# A minibinder against a RimJ/RimL-family N-acetyltransferase

The surface covered by this binder ran along one target helix and spread onto neighbouring loops and strands. The target was a RimJ/RimL-family protein N-acetyltransferase from Actinomycetes, and the binder was a 71-residue miniprotein with three helices and a short C-terminal tail. All structures and binding outcomes were computed, with none measured in the laboratory.

Target sequence: MGRRDALPDHGHAAAMTLPPWPADSPTSGEVRLRAVEARDSAMARQLSTDPYVPQTGSLPGNASASEAGAWIARQQGRHAEGAGFSFTIARRSDDDGVGHCGLWLKDLDEGRASAGYAISPAERGRGYAGKALAALTEFAWTVPGVQRVELFIEPWNAASIRTAEHAGYLRESLLPGHKMIGGQRRDMGLYVAVRPEDGGPSE

Starting binder: MPNNYSEEEIKEAVEEFMPMMEERLERLKDLSPEKKEKLIKSMIAMAPEFIETLENGGDFRKLLDRLKGPF

Predicted starting complex, target first:
């Protein structure tokens, strides 16, 4: 969007030590957000069969076992490389992975985090997306410097919009052609949750 | 479907891939042993995928974008 002027040469990444991995898994209702693990290969492969999920992230469509393993290793490295927090959404009763989500911090110096999630096709319709988003959002408020969490949702995606609104996100704007998805520029609704102010009532 | 990459296209892909690996190598200096292991494993996972793309004519641009993305 918009033409960029010439930028100063910043040949170095900023010194970006992320806050520590959370000692306690973020949790909401029947889900907890845990580190991605090798046992999540079946979940990753199921996610890869969805027609949309691979277009929005780094998981190849219809991933082989080898590709799922590589994706898992990449997710396990995201915190160390300074990108953010990559979580498996796990069902608390058996700790089985039902999806993936993340909190991404490339714009943390501006107080902005972005979030994304996907639920395995076989696990949809059970409220896990909303609980995962709630847990992720509450976790975001524990990260120093995060003032807002941003979701980018295509306008046609009523289910994701309802999930965001139920979790307290408000649509801030429509961003024409904001993301390349499936080889096409897509309009994205920007949905925002703002860090709650500390404290009880003053009055 | 096979791709017939020009030598220039292959060179571009390698030239973009190598700095990604160098950036990660630089981060290793300041990481705890546990985080070093995770980052090294992530880096090791990238090389076979890159090589397979070269050998099978896959889409380098999509691969490189995938390796940069958070999901």
């Amino acid at each position: 969007m918009g033409r960029r002027d010439a930028l100063p040469d910043h040949g170095h990444a900023a010194a970006m030590t992320l806050p520590p991995w959370p000692a306690d898994s973020p949790t909401s209702g029947e889900v907890r957000l845990r580190a991605v693990e090798a046992r999540d290969s079946a979940m990753a492969r199921q996610l890869s069969t969805d027609p949309y999920v691979p277009q929005t992230g780094s998981l190849p469509g219809n991933a082989s076992a080898s590709e799922a393993g590589a994706w898992i290793a990449r997710q396990q490295g995201r915190h160390a490389e300074g990108a953010g927090f990559s979580f498996t959404i796990a069902r608390r009763s058996d700790d089985d992975g039902v999806g993936h989500c993340g909190l991404w911090l490339k714009d943390l110096d501006e107080g902005r985090a972005s979030a994304g999630y996907a639920i395995s096709p076989a696990e949809r319709g059970r409220g896990y997306a909303g609980k995962a988003l709630a847990a992720l959002t509450e976790f975001a408020w524990t990260v120093p410097g995060v003032q807002r969490v941003e979701l980018f949702i295509e306008p046609w995606n009523a289910a994701s919009i309802r999930t965001a609104e139920h979790a307290g996100y408000l649509r801030e704007s429509l961003l024409p052609g904001h993301k390349m998805i499936g080889g096409q520029r897509r309009d994205m609704g920007l949905y925002v949750a703002v860090r709650p102010e500390d404290g009880g009532p003053s009055e | 479907m096979p791709n017939n990459y020009s030598e220039e296209e292959i060179k571009e892909a390698v030239e973009e891939f190598m700095p990604m690996m160098e950036e990660r190598l630089e981060r290793l200096k300041d990481l705890s042993p546990e985080k070093k292991e995770k980052l090294i494993k992530s880096m090791i996972a990238m090389a076979p995928e890159f090589i397979e793309t070269l050998e099978n004519g896959g889409d380098f641009r999509k691969l490189l974008d995938r390796l940069k993305g958070p999901f």

Each trial made one or two replacements in the best design so far. Replacements always refer to binder positions.

## Trial 1: R24V+P70L

With R24V+P70L introduced, predicted affinity fell sharply. Binder R24, in helix 1, had formed a salt bridge with target E81, while P70 in the tail lay against target W104 and hydrogen-bonded through its backbone to target R78. Valine removed a charge and leucine loosened the backbone, and either could have mattered. The variant could not be placed reliably, so the starting design stayed.

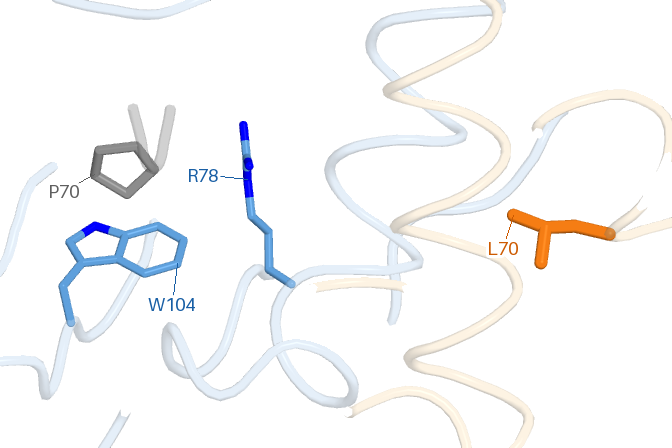
P70L near target R78 and W104, overlaid on the earlier pose, with the old side chain gray, the new one orange and target residues blue. Throughout, dashed lines are the polar contacts of just the one model drawn; the text goes by what most predictions agree on, which may be fewer bonds.

## Trial 2: S42N+L67E

Judged against the best design so far, the S42N+L67E variant's modelled hold was looser. Binder S42, in helix 2, had only grazed the target helix, while L67, in helix 3, rested on target R74. Glutamate might seem a natural partner for arginine, but it sacrificed a nonpolar contact. With the binding geometry uncertain, neither replacement could be blamed individually, and both were dropped.

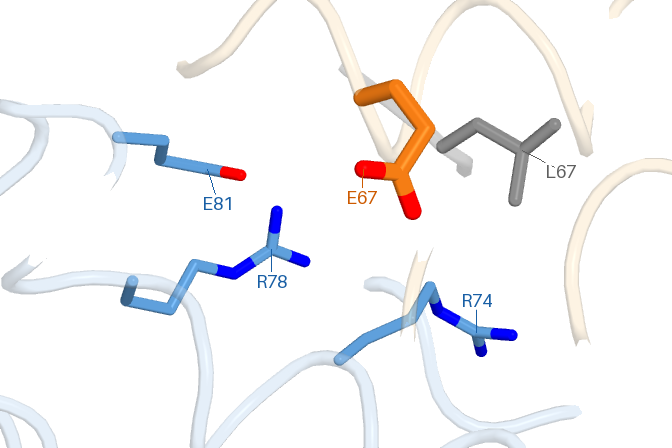
L67E overlaid on the earlier pose, near target R74, R78 and E81.

## Trial 3: R24W

The predicted effect of R24W on binding was negative. Tryptophan relieved the binder of a positive charge near target R78, but could not form the salt bridge to target E81. No dependable pose emerged, though the result suggested that the attraction outweighed the repulsion. Arginine stayed.

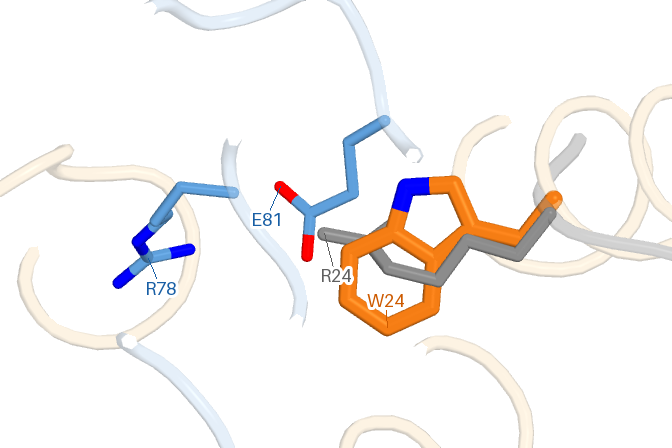
R24W beside target R78 and E81.

## Trial 4: R66E+P70Y

Following R66E+P70Y, the binder was predicted to bind far more weakly. Its R66, in helix 3, had lain against target G57 and S58. The pair reversed that charge and swapped the tail's compact proline for a bulky aromatic. The new contacts were unresolved, as was each replacement's share of the loss, and neither was kept.

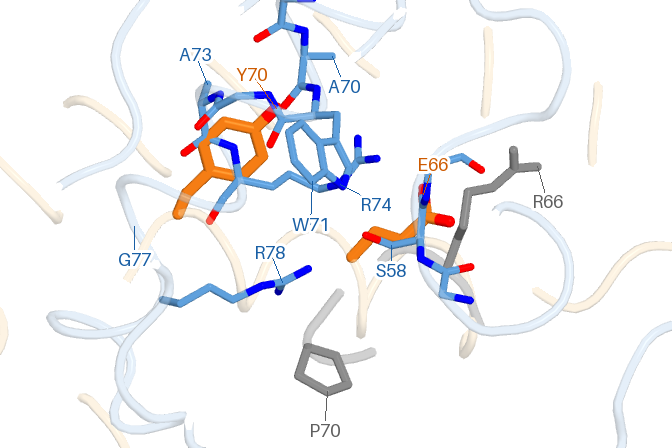
R66E+P70Y overlaid on the earlier pose, with target G57–L59, R74 and R78 among the residues drawn.

## Trial 5: R66N

The R66N variant's computed grip was looser than before. Its placement was uncertain, but the shorter asparagine plausibly failed to reach across target G57 and S58 as arginine had. R66 was retained.

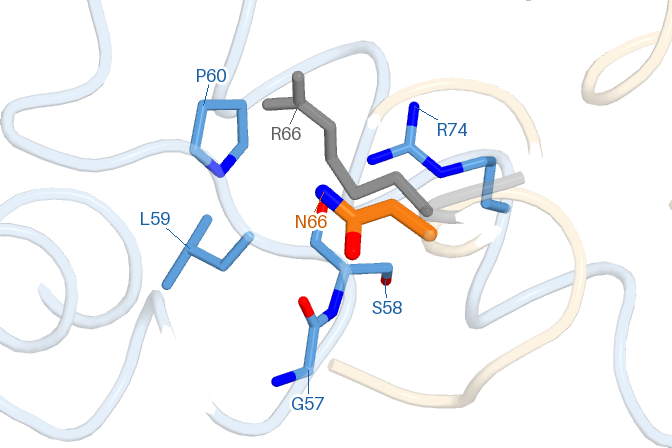
R66N overlaid on the earlier pose, near target G57–P60 and R74.

## Trial 6: L39F

With L39F introduced, predicted affinity dropped steeply. Binder L39, in helix 2, had nestled against target E81. Phenylalanine is also hydrophobic, but its rigid ring may have been too large for this spot, an inference made without a trustworthy pose. Leucine stayed.

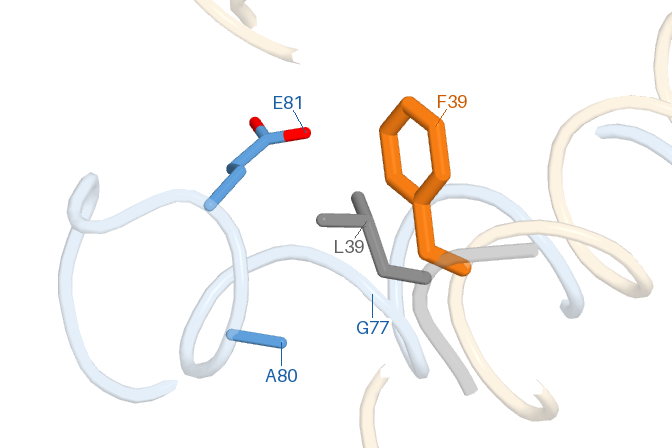
L39F overlaid on the earlier pose, near target G77, A80 and E81.

## Trial 7: K35F+G69W

Compared with the best design so far, K35F+G69W had a much looser modelled hold. Binder K35, in helix 2, had touched target A80, and the backbone of G69, in the tail, had hydrogen-bonded to target R78. Either new aromatic could have crowded the interface, but no clear arrangement emerged to show which. The pair was discarded.

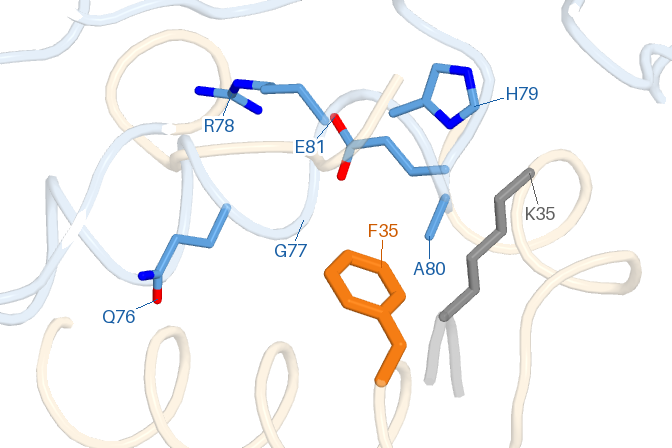
K35F overlaid on the earlier pose, beside target Q76–E81.

## Trial 8: K35Q+K38L

The computed effect of K35Q+K38L on binding was positive. In binder helix 2, Q35 only brushed target H79 and A80, whereas L38 settled against target Q76, which the lysine had scarcely reached. Binder R27 also gained a hydrogen bond to the backbone of target A80. Closer packing and less positive charge near an arginine-bearing helix may both have helped, though neither replacement was tested alone. Both were carried forward.

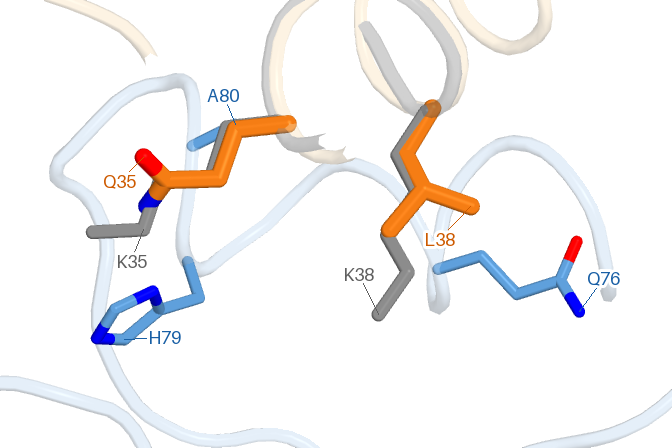
K35Q+K38L beside target Q76, H79 and A80.

## Trial 9: R27L

Following R27L, predicted binding was much weaker. Binder R27, in helix 1, had hydrogen-bonded to the backbones of target M16, A80 and E81, bridging a loop and the helix. Leucine's side chain cannot donate hydrogen bonds, which probably explained the loss, although the variant had no well-defined position. R27 stayed.

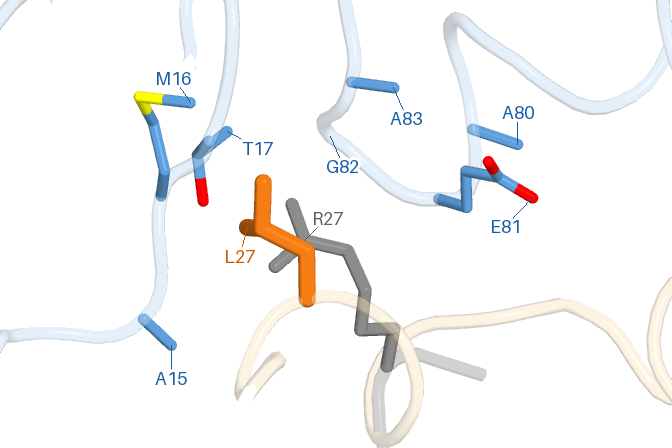
R27L overlaid on the earlier pose, near target A15–T17 and A80–A83.

## Trial 10: R24Q+L67T

The R24Q+L67T variant's modelled grip was far looser than before. Glutamine lacked the charge to pair with target E81, and threonine offered less nonpolar surface to target R74. The loss agreed with earlier trials at both positions, but could not be apportioned, and the pose was doubtful. Neither replacement was kept.

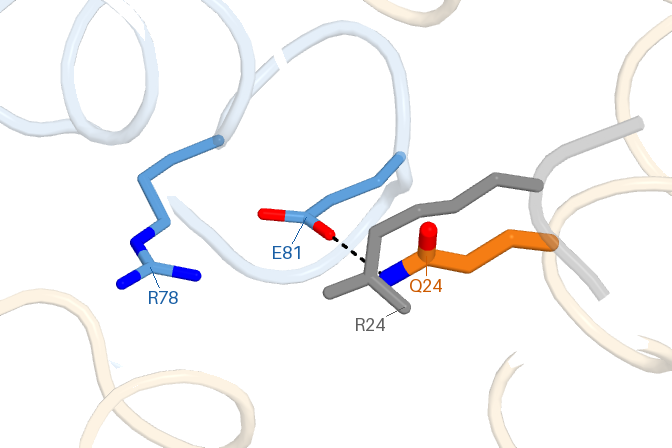
R24Q beside target R78 and E81.

## Trial 11: R24H+F71W

With R24H+F71W introduced, predicted affinity fell. The binder's terminal F71 had sat against target H100 and G116, with its backbone bonded to target S58. Tryptophan demanded more room there, while histidine, short and mostly neutral, was an unlikely substitute in the salt bridge to target E81. The uncertain structure did not separate these explanations, and both replacements were dropped.

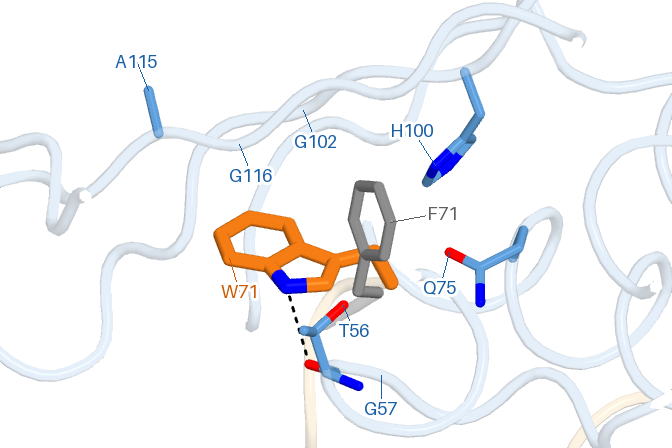
Binder F71W with target T56, G57, Q75, H100, G102, A115 and G116.

## Trial 12: F71Q

Judged against the best design so far, the F71Q variant's predicted hold was firmer. Glutamine gave up the ring's contact with target H100, but stayed against target G116 and both packed and hydrogen-bonded with target W104. Its backbone bonded to target S58, W71 and Q75, and the backbone of binder P70 also reached Q75. This polar network apparently outweighed a new repulsion between binder E49 and target E67. F71Q was carried forward.

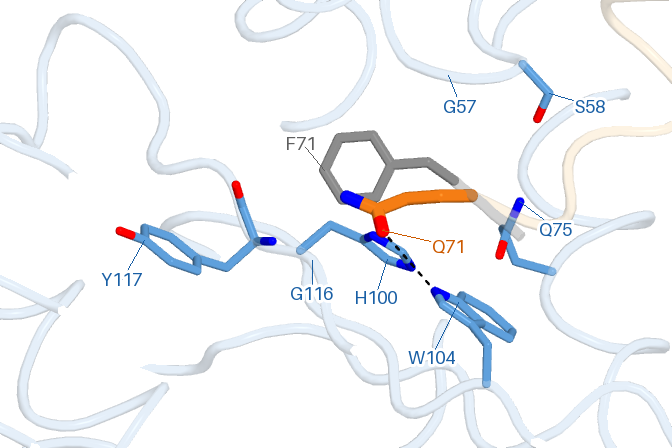
F71Q among target G57, S58, Q75, H100, W104, G116 and Y117.

## Trial 13: E23P+D65E

The predicted effect of E23P+D65E on binding was strongly negative. Neither binder E23, in helix 1, nor D65, in helix 3, had made a lasting target contact, and the variant could not be positioned with confidence. The contacts therefore offered no explanation. The pair was set aside.

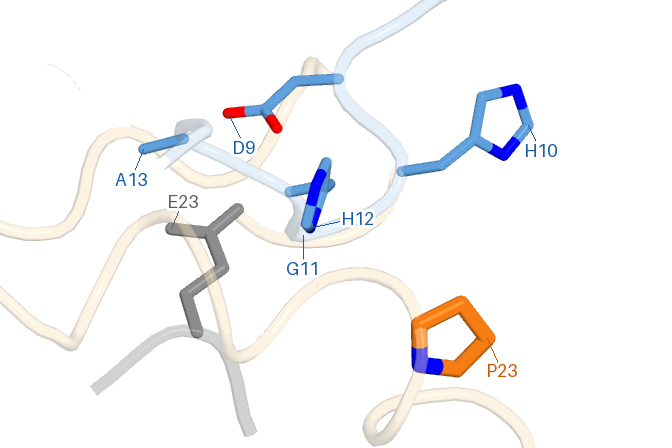
E23P overlaid on the earlier pose, near target D9–A13.

## Trial 14: P19E+E23P

Following P19E+E23P, the binder was predicted to bind more strongly. The pair moved a proline about one turn along helix 1. Binder position 19 still made no persistent contact, P23 lightly touched target A14, and binder L39 gained contact with target A80. These small changes hardly explained the gain, though the helix may have adjusted its shape. The same E23P had thus fared differently with different partners. Both replacements were kept.

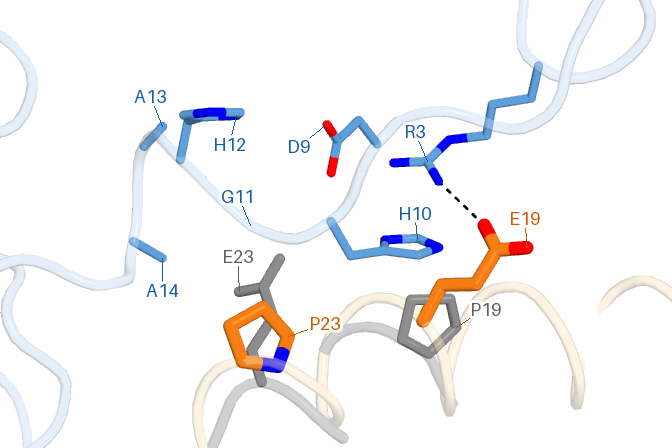
P19E+E23P with target R3 and D9–A14.

## Trial 15: G69N

The G69N variant's computed grip was tighter than before. Asparagine preserved the backbone bond to target R78, while its side chain hydrogen-bonded to the backbone of target T56 and lay against target G57. Binder P70 now packed against target R78, and binder Q71 exchanged its bond to target S58 for one to target H100. Asparagine tolerates many backbone shapes favored by glycine, so it probably added contacts with little strain. It was carried forward.

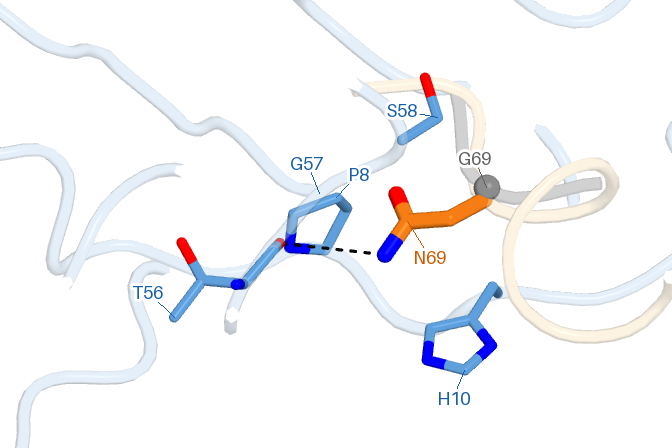
G69N near target P8, H10 and T56–S58.

## Trial 16: M20F

With M20F introduced, predicted affinity held about steady. Binder M20, in helix 1, had only skimmed target H12, and phenylalanine found no consistent partner. The position seemed peripheral, and methionine stayed.

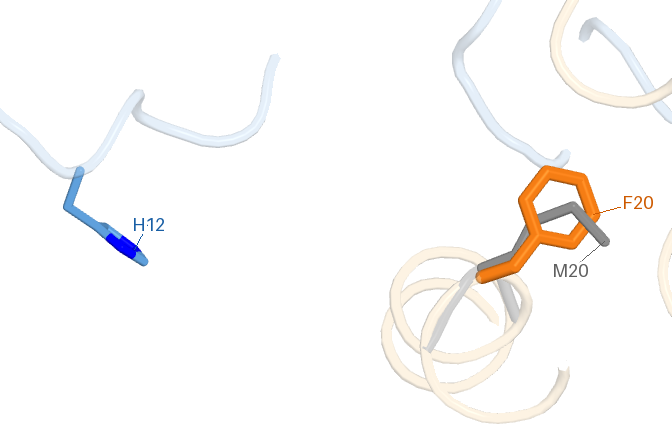
M20F near target H12.

## The resulting design

The best design overall came from trial 15 and carried P19E+E23P+K35Q+K38L+G69N+F71Q. It had a confidently modelled interface and was predicted to bind far better than the starting design.

Final binder: MPNNYSEEEIKEAVEEFMEMMEPRLERLKDLSPEQKELLIKSMIAMAPEFIETLENGGDFRKLLDRLKNPQ

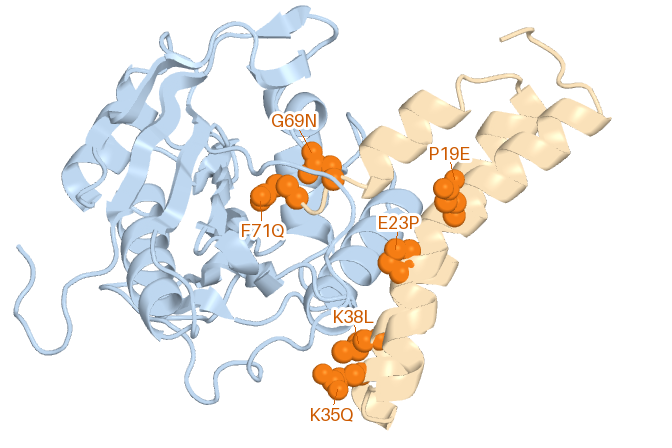
The whole final complex, with the target pale blue, the binder pale orange and side chains that differ from the start as orange spheres.

## What this target wants from a binder

Around target A80 and E81, the predictions favored arginine at binder positions 24 and 27, one for a salt bridge and the other for hydrogen bonds to the target backbone. Leucine suited binder position 39, and leucine at 38 covered target Q76, although it arrived together with Q35.

In the binder's tail, the predictions favored modestly sized amides: N69 reaching target T56, and Q71 bonding to target H100 and W104. Binder R66 was worth retaining against the loop around target S58. So, less certainly, were binder L67 against target R74 and P70 against target R78 and W104, since neither was changed alone.

The predictions argued against removing the interface arginines or adding aromatic bulk at close-fitting sites such as binder position 39. The proline shift in helix 1 was supported only as a pair, so its two replacements are best kept together.